The target was a YCII-related domain-containing protein from Mycobacteriaceae, with this sequence: MTRYLIECTIDETRLELLAAKRAEHYEFLIAHRDQIVFGGPARAEEGGPPQTMVMVVEVASTQEARRFIADEPYNRSGSFSKVAVRPWSQVIPELTSRSLQTTLESARSAEGGSGE

The starting design was a 72-residue minibinder: SSSSAGSTESQRRVEAGLQLLIRQLEAELEAARDDPEESEKLIFVLEVGRREYEATGSAARTLRAIFNHIDV

This is the structural model for those sequences.
Amino acid sequence: MTRYLIECTIDETRLELLAAKRAEHYEFLIAHRDQIVFGGPARAEEGGPPQTMVMVVEVASTQEARRFIADEPYNRSGSFSKVAVRPWSQVIPELTSRSLQTTLESARSAEGGSGE
Amino acid sequence: SSSSAGSTESQRRVEAGLQLLIRQLEAELEAARDDPEESEKLIFVLEVGRREYEATGSAARTLRAIFNHIDV
């Protein structure tokens, strides 16, 4: 399982499509809750229009991540002008036994060991 | 007498979308009546929409004003 960053640019000229699909969108989120790590709209400023629906999902492949967003009701309605799906390397919070402290210690060691 | 004259299909769709969103938010407000914080948020959003529509007569602008304050 790998995590994928999904960024959907909202077309602000078609906000009625968001209203039309809002219930279906929330049904979709509930149905896929075990695959969604987190998500929500990003805005340019507080109290401003939503610009990007952002999700991090955990699925088995890039193809599965693309299928996930292809089935998503806002996307199917034409509410998004752009959709990007990218593998996501999570540094924090840590997903493995490797810690931020361990990575720092290794980096500091390399600095000190390069006295040549 | 001529209230609906000149409406386009796109304008009718946007008006219908606004009406639907308002009904959704009103239903959410009713469901949240035992949650004062959520209720106050929803009342504020509906008031934002009401004020914008009164000021502009524009469903498109009203949708934008509402979506400035709710999650998608």

The site centred on a helical stretch of the target bearing Leu15, Glu16, Leu18, Ala19 and Arg22, together with strand residue Pro41 and a loop carrying Arg43, Gly48, Pro49 and Pro50. The binder met it with helix 1, helix 3 and its C-terminal tail. All structures and outcomes here were computed, with each mutation's effect inferred from a prediction of the interface rather than measured.

Each candidate was made by mutating the best binder so far, called the current lead, and was compared with it.

## Candidate 1: positions 13, 20 and 67

Together, p.Arg13Ala, p.Leu20Ile and p.Phe67Tyr left predicted affinity about the same. In helix 3, binder Phe67 had rested against target Leu15, Leu18 and Pro50. Tyrosine kept both leucines, gave up the proline and hydrogen-bonded to the backbone of target Ala19, while binder Asp71 gained a backbone hydrogen bond to target Arg22.

In helix 1, Ala13 grazed target Glu16 as arginine had, and Ile20 sat more closely against target Ala20. Gains and losses may have cancelled, and the starting design remained the current lead.

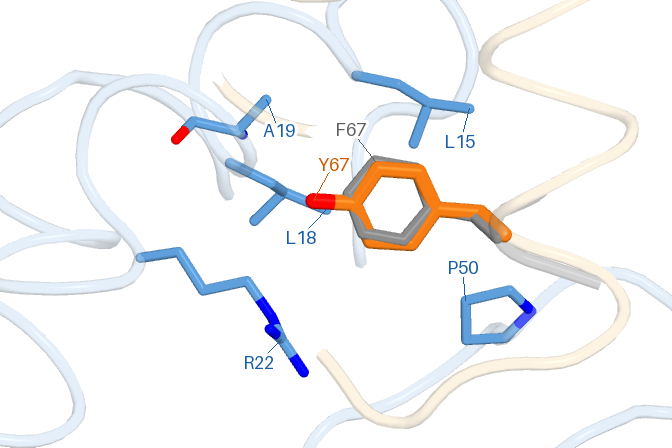
The p.Phe67Tyr mutation, with the old side chain in gray, the new one in orange, and target Leu15, Leu18, Ala19, Arg22 and Pro50 in blue. Throughout, dashed lines are the polar contacts of just the one model drawn; the text goes by what most predictions agree on, which may be fewer bonds.

## Candidate 2: position 63

The single mutation p.Leu63Ser was predicted to weaken binding greatly. Binder Leu63, in helix 3, had lain against target Leu15 and Glu16. With serine, the binder could not be placed reliably on the target, so its new contacts were unknown. A small polar side chain probably could not replace the nonpolar surface that leucine buried, and the mutation was dropped.

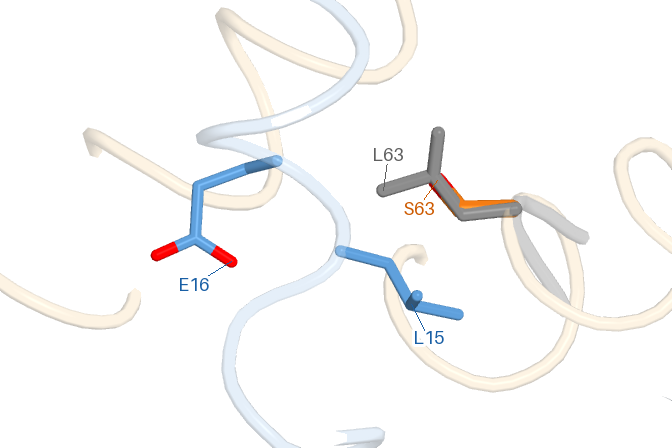
The p.Leu63Ser mutation beside target Leu15 and Glu16.

## Candidate 3: position 38

Predicted affinity increased with p.Glu38Arg. This binder position lay in helix 2, and neither side chain made a lasting contact with the target, so the contacts did not explain the gain. Reversing a charge can alter a helix's stability or a protein's long-range electrostatics, but either explanation would be conjecture. This candidate became the current lead.

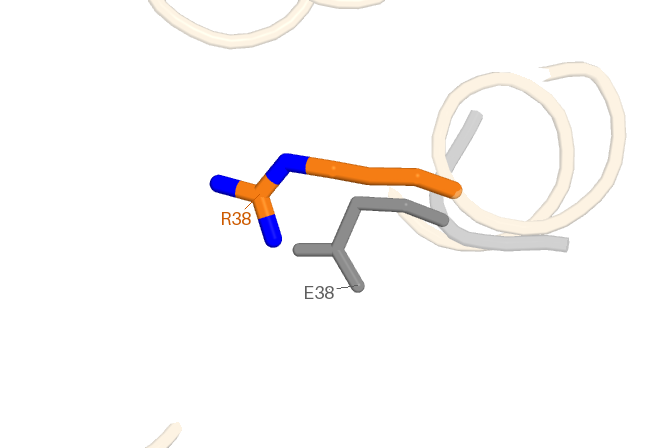
The p.Glu38Arg mutation, with no target residue near enough to be drawn.

## Candidate 4: positions 14, 28, 63 and 72

Combining p.Val14Pro, p.Glu28Asp, p.Leu63Lys and p.Val72Met caused a large decrease in predicted affinity. No trustworthy arrangement of the complex emerged. In the current lead, binder Val14 had touched target Glu16, and binder Glu28 had formed a salt bridge with target Arg22. The terminal Val72 had nestled against target Pro41, Pro50 and Met53.

Proline disrupts helices, aspartate has less reach than glutamate, and lysine brought a charge to the place where Leu63 had covered target Leu15. Any of the mutations could have contributed, and none was kept.

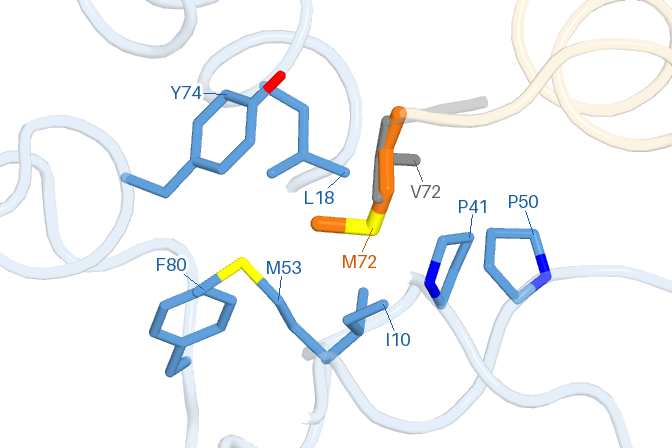
The p.Val72Met mutation among target residues including Pro41, Pro50, Met53 and Tyr74.

## Candidate 5: position 6

With p.Gly6Asp, predicted affinity was essentially unchanged. The position lay near the start of binder helix 1 and did not engage the target with either residue. Aspartate often suits the beginning of a helix, but no benefit appeared here, and the current lead stood.

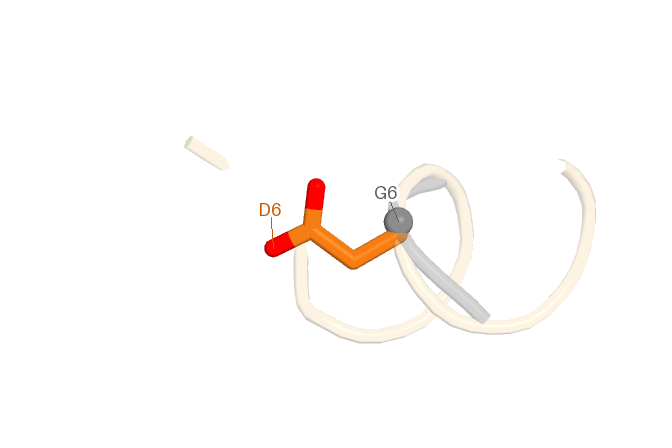
The p.Gly6Asp mutation, with no target residue close enough to show.

## Candidate 6: positions 6, 59 and 68

The combination of p.Gly6Asp, p.Ala59Gly and p.Asn68Ser was predicted to strengthen binding. Only position 68, at the end of helix 3, touched the target. Serine kept asparagine's backbone hydrogen bond to target Arg43 and its contact with Gly48, but left Pro49, which binder Arg64 now reached.

A smaller residue may have let the helix settle against the target loop. Since p.Gly6Asp alone had been neutral, the other mutations were likelier contributors, although their effects could not be separated. All three were carried forward as the current lead.

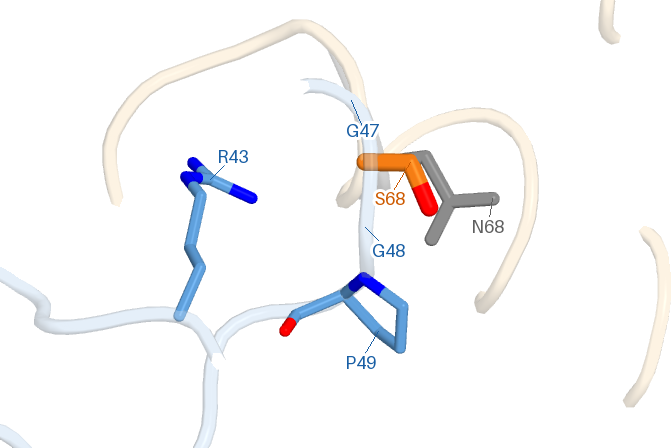
The p.Asn68Ser mutation beside target Arg43, Gly47, Gly48 and Pro49.

## Candidate 7: position 13

On its own, p.Arg13Ala made no appreciable difference to predicted affinity. Binder Arg13 had leaned on target Glu16, whereas alanine only brushed it. Arginine beside glutamate looks attractive, but exposed charges are already well satisfied by water, which may explain why so little was lost. The current lead kept its arginine.

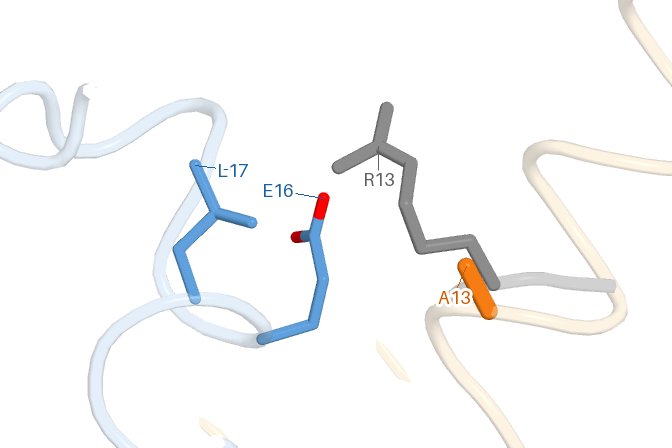
The p.Arg13Ala mutation near target Glu16 and Leu17.

## Candidate 8: position 21

Predicted affinity decreased sharply with p.Leu21Ser. Binder Leu21, in helix 1, had made only glancing contact with target Ala19 and Arg22, and serine still skimmed Ala19. However, binder Gln24, one turn along, lost its hydrogen bond to the backbone of target Ala19.

The leucine may therefore have mattered mainly by supporting the binder's fold and holding helix 1 in position. It was retained, a reminder that light contact with the target does not make a residue dispensable.

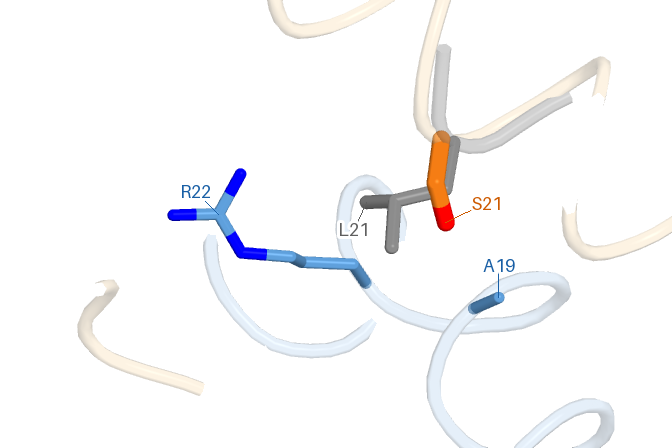
The p.Leu21Ser mutation next to target Ala19 and Arg22.

## Candidate 9: position 67

The mutation p.Phe67Val was predicted to weaken binding. In the current lead, the binder's phenyl ring spanned target Leu15, Leu18, Ala19 and Pro50. Valine kept Leu15, Pro50 and the backbone hydrogen bond to target Arg43, but lost Leu18 and Ala19. Although nonpolar, it seemed too short to fill the space between the target's helix and loop, and it was not adopted.

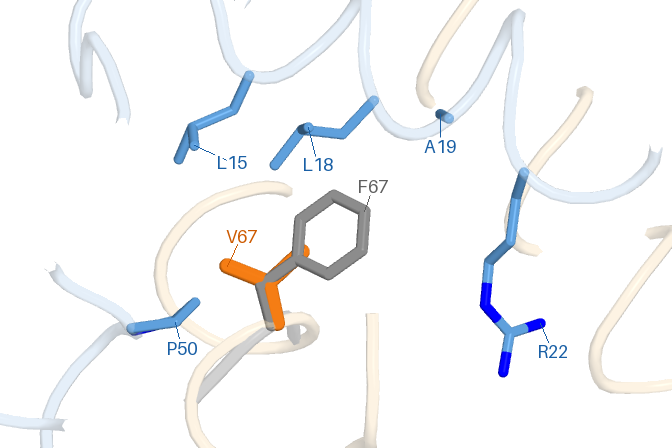
The p.Phe67Val mutation among target Leu15, Leu18, Ala19, Arg22 and Pro50.

## Candidate 10: positions 6, 13, 14 and 20

Predicted affinity held roughly steady under p.Asp6Asn, p.Arg13Ala, p.Val14Ala and p.Leu20Ala, all in helix 1. Binder Ala13 still met target Glu16, while Ala14 touched it more lightly than valine had. Ala20 lost leucine's faint contacts with target Ala19 and Ala20, and position 6 stayed clear of the target. These side chains appeared to be peripheral, and the current lead was unchanged.

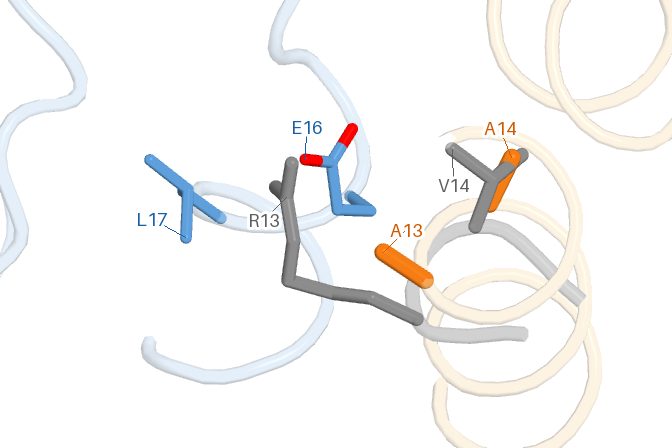
The p.Arg13Ala and p.Val14Ala mutations near target Glu16 and Leu17.

## Candidate 11: positions 20, 63, 68 and 72

A steep decrease in predicted affinity followed p.Leu20Ile, p.Leu63Gln, p.Ser68Ala and p.Val72Ile. Binder Gln63 kept target Glu16 but lost Leu15, as did the neighbouring binder Arg64, and binder Arg13 came away from target Glu16. In the tail, Ile72 added target Ile10 and Tyr74 while losing valine's backbone hydrogen bond to target Tyr26. Contacts at binder positions 20 and 68 were as before.

Uncovering target Leu15 was a plausible cause, given candidate 2, although this set did not isolate it. The candidate was set aside.

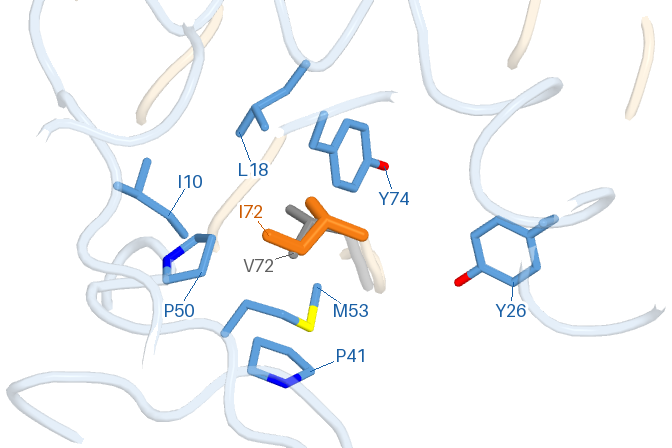
The p.Val72Ile mutation among target residues including Ile10, Leu18, Pro41, Pro50 and Tyr74.

## Candidate 12: positions 64, 67 and 72

Introducing p.Arg64Ile, p.Phe67Asn and p.Val72Tyr was predicted to weaken binding substantially. Binder Ile64 still touched target Leu15 and Pro49 but could not form arginine's salt bridge with target Glu12. Asn67 made only faint contact with target Leu15, Arg43 and Pro50, and Tyr72 reached target Ile10 and Tyr74 while leaving Pro41.

Binder Asp71 gained a backbone hydrogen bond to target Tyr26, but such additions did not compensate. A small amide in place of the aromatic ring was one likely liability, and the current lead was retained.

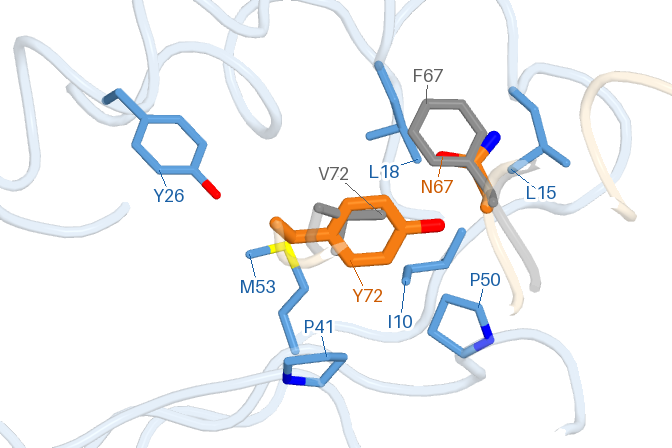
The p.Val72Tyr and p.Phe67Asn mutations with target residues including Ile10, Leu15, Leu18, Pro41 and Pro50.

## Candidate 13: positions 21, 67, 68 and 70

With p.Leu21Trp, p.Phe67Ile, p.Ser68Gly and p.Ile70Asp, predicted affinity decreased greatly. Binder Trp21 pressed against target Leu18, Ala19 and Arg22, and Asp70 in the tail formed a salt bridge with that arginine. Meanwhile, binder Gln24 lost its hydrogen bond to target Ala19, and binder Glu28 lost its own bridge to target Arg22.

Ile67, like valine earlier, missed target Leu18 and Ala19, while Gly68 lost target Gly48. The new interactions may have displaced better ones, and none of the mutations was carried forward.

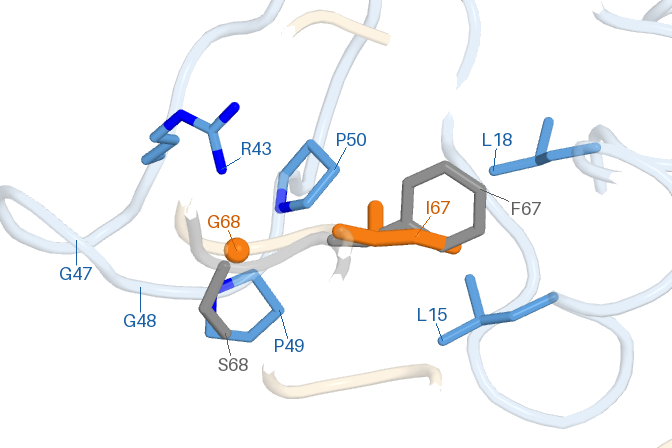
The p.Phe67Ile and p.Ser68Gly mutations beside target Leu15, Leu18, Arg43, Gly48 and Pro50.

## Candidate 14: positions 13, 21, 24 and 71

The set p.Arg13Glu, p.Leu21Glu, p.Gln24Ile and p.Asp71Glu was predicted to weaken binding severely. The binder's new glutamates each found a salt bridge: Glu13 with target Arg14, Glu21 with target Arg22, and Glu71 with target Arg43. However, Glu13 also lay near the like charge of target Glu16, and Ile24 could not make glutamine's hydrogen bond to target Ala19.

As in candidates 8 and 13, Leu21 and that hydrogen bond were both absent. The added charge pairs apparently could not make up the cost, so the current lead stayed.

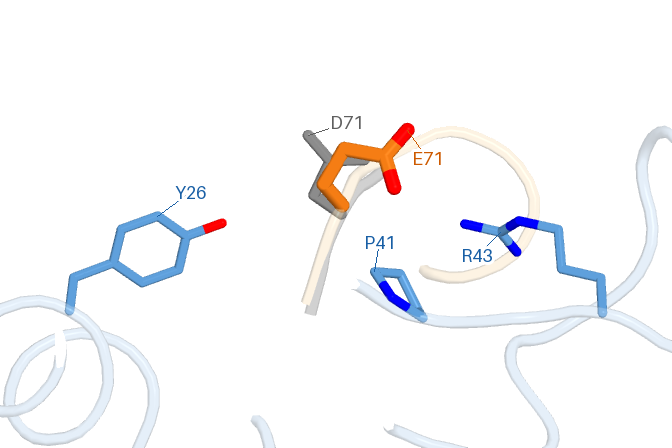
The p.Asp71Glu mutation near target Tyr26, Pro41 and Arg43.

## Candidate 15: positions 67, 70 and 71

Predicted affinity decreased with p.Phe67Leu, p.Ile70Met and p.Asp71Glu. Binder Leu67 held on to target Leu15 but lost Leu18, Ala19 and Pro50. Met70 added contact with target Arg22, and the backbone hydrogen bonds from all three positions to target Arg43 or Arg22 survived.

The result resembled candidate 9, suggesting again that an aliphatic side chain covered this surface less well than a ring. These mutations were discarded.

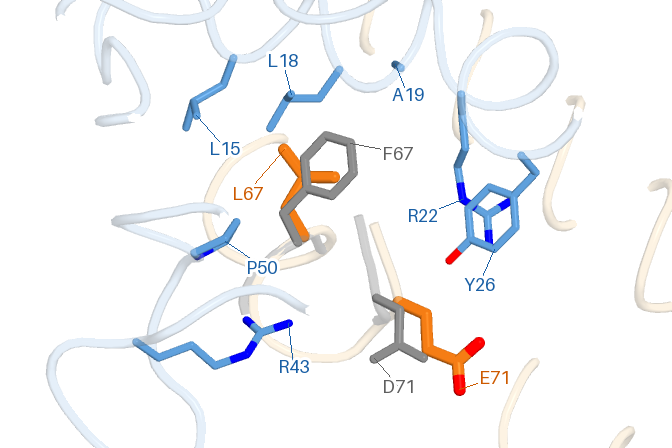
The p.Phe67Leu and p.Asp71Glu mutations with target residues including Leu15, Leu18, Arg22, Arg43 and Pro50.

## Candidate 16: position 63

By itself, p.Leu63His produced a large decrease in predicted affinity. Histidine still touched target Leu15 and Glu16, but binder Arg64 lost target Leu15 and binder Arg13 lost target Glu16. The flat, polar ring probably fitted poorly and shifted its neighbours.

Serine, lysine, glutamine and histidine differ in size, yet all are more polar than leucine, pointing to a need for nonpolar packing here. Leu63 stayed in the current lead.

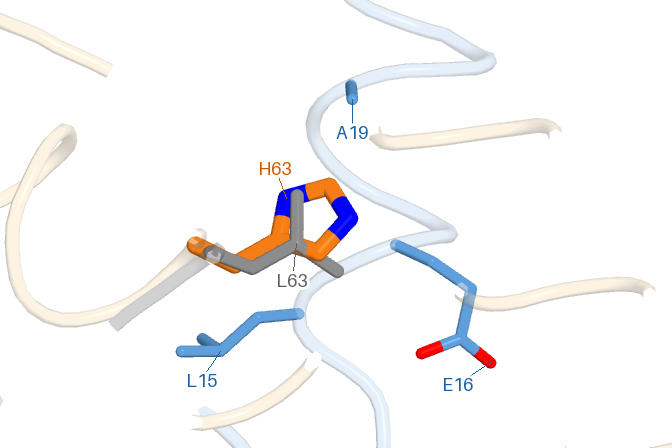
The p.Leu63His mutation beside target Leu15, Glu16 and Ala19.

## Candidate 17: positions 7, 14, 15 and 62

Together, p.Ser7Ala, p.Val14Ala, p.Glu15Asp and p.Thr62Ser increased predicted affinity. Binder positions 7 and 15 in helix 1, and 62 in helix 3, had no persistent target contact before or after. Ala14 merely loosened valine's contact with target Glu16.

The contacts did not account for the improvement. A subtle change in how the binder's helices fitted together was possible, but no single mutation could be credited. This candidate became the current lead.

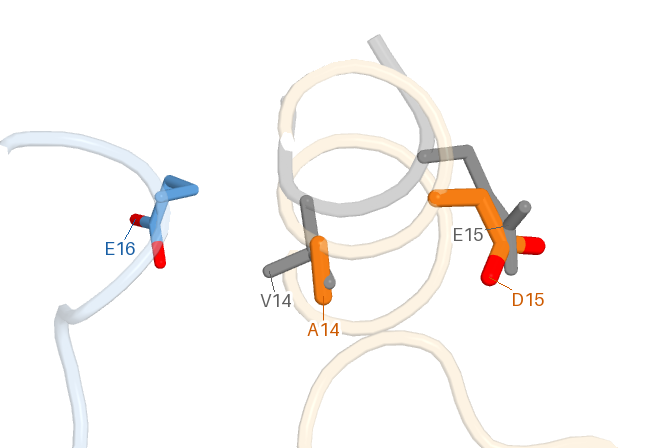
The p.Val14Ala and p.Glu15Asp mutations near target Glu16.

## Candidate 18: positions 64, 67 and 68

The helix 3 mutations p.Arg64Met, p.Phe67Ala and p.Ser68Tyr were predicted to weaken binding markedly. Binder Met64 kept target Leu15 and Pro49 and added Glu12. Tyr68 extended serine's contact with target Gly48 to Pro49 and made a backbone hydrogen bond to target Arg43.

Ala67 kept target Pro50 but lost Leu18 and Ala19, and binder Val72 moved from target Pro41 to Leu18. Extra bulk at neighbouring positions apparently could not stand in for the ring, although its own effect was not isolated. The set was not kept.

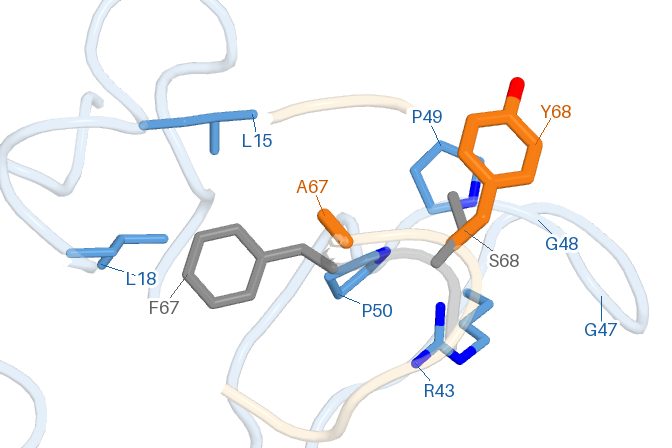
The p.Arg64Met candidate's p.Phe67Ala and p.Ser68Tyr mutations beside target Leu15, Leu18, Arg43, Gly48, Pro49 and Pro50.

## The final design and the target's preferences

Candidate 17 was the best design overall, with this sequence: SSSSADATESQRRADAGLQLLIRQLEAELEAARDDPERSEKLIFVLEVGRREYEATGSGARSLRAIFSHIDV

It carried p.Gly6Asp, p.Ser7Ala, p.Val14Ala, p.Glu15Asp, p.Glu38Arg, p.Ala59Gly, p.Thr62Ser and p.Asn68Ser. Its predicted affinity was far higher than the starting design's, and its interface was modelled with confidence. Most of these mutations lay away from the contact surface.

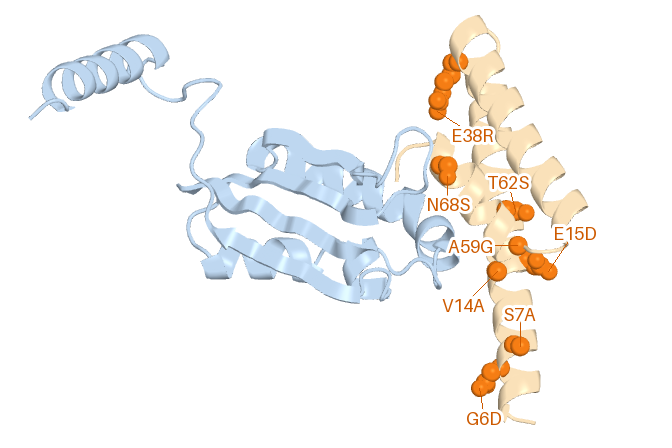
The final complex, with the target in pale blue, the binder in pale orange and the side chains that differ from the start as orange spheres.

The predictions favored a nonpolar centre on binder helix 3, with leucine at 63 against target Leu15 and Glu16, and an aromatic ring at 67 against target Leu18, Ala19 and Pro50. Tyrosine appeared tolerable at 67. They also favored keeping binder Leu21, which seemed to support the hydrogen bond from Gln24 to the backbone of target Ala19.

Around this centre, the best design paired binder Glu28 with target Arg22 and made backbone hydrogen bonds from positions 67 and 70 to target Arg43. It placed Arg64 against target Leu15 and Pro49, a small Ser68 against target Gly48, and Val72 against target Pro41 and Pro50. These positions were changed only in combinations, apart from 67, so their individual requirements were less certain. Binder positions 13, 14 and 20 tolerated alanine.

The predictions disfavored polar residues at binder position 63, smaller nonaromatic residues at 67, and every tested replacement of Leu21. New salt bridges or extra contacts at the rim did not rescue predicted binding in any candidate that made those changes.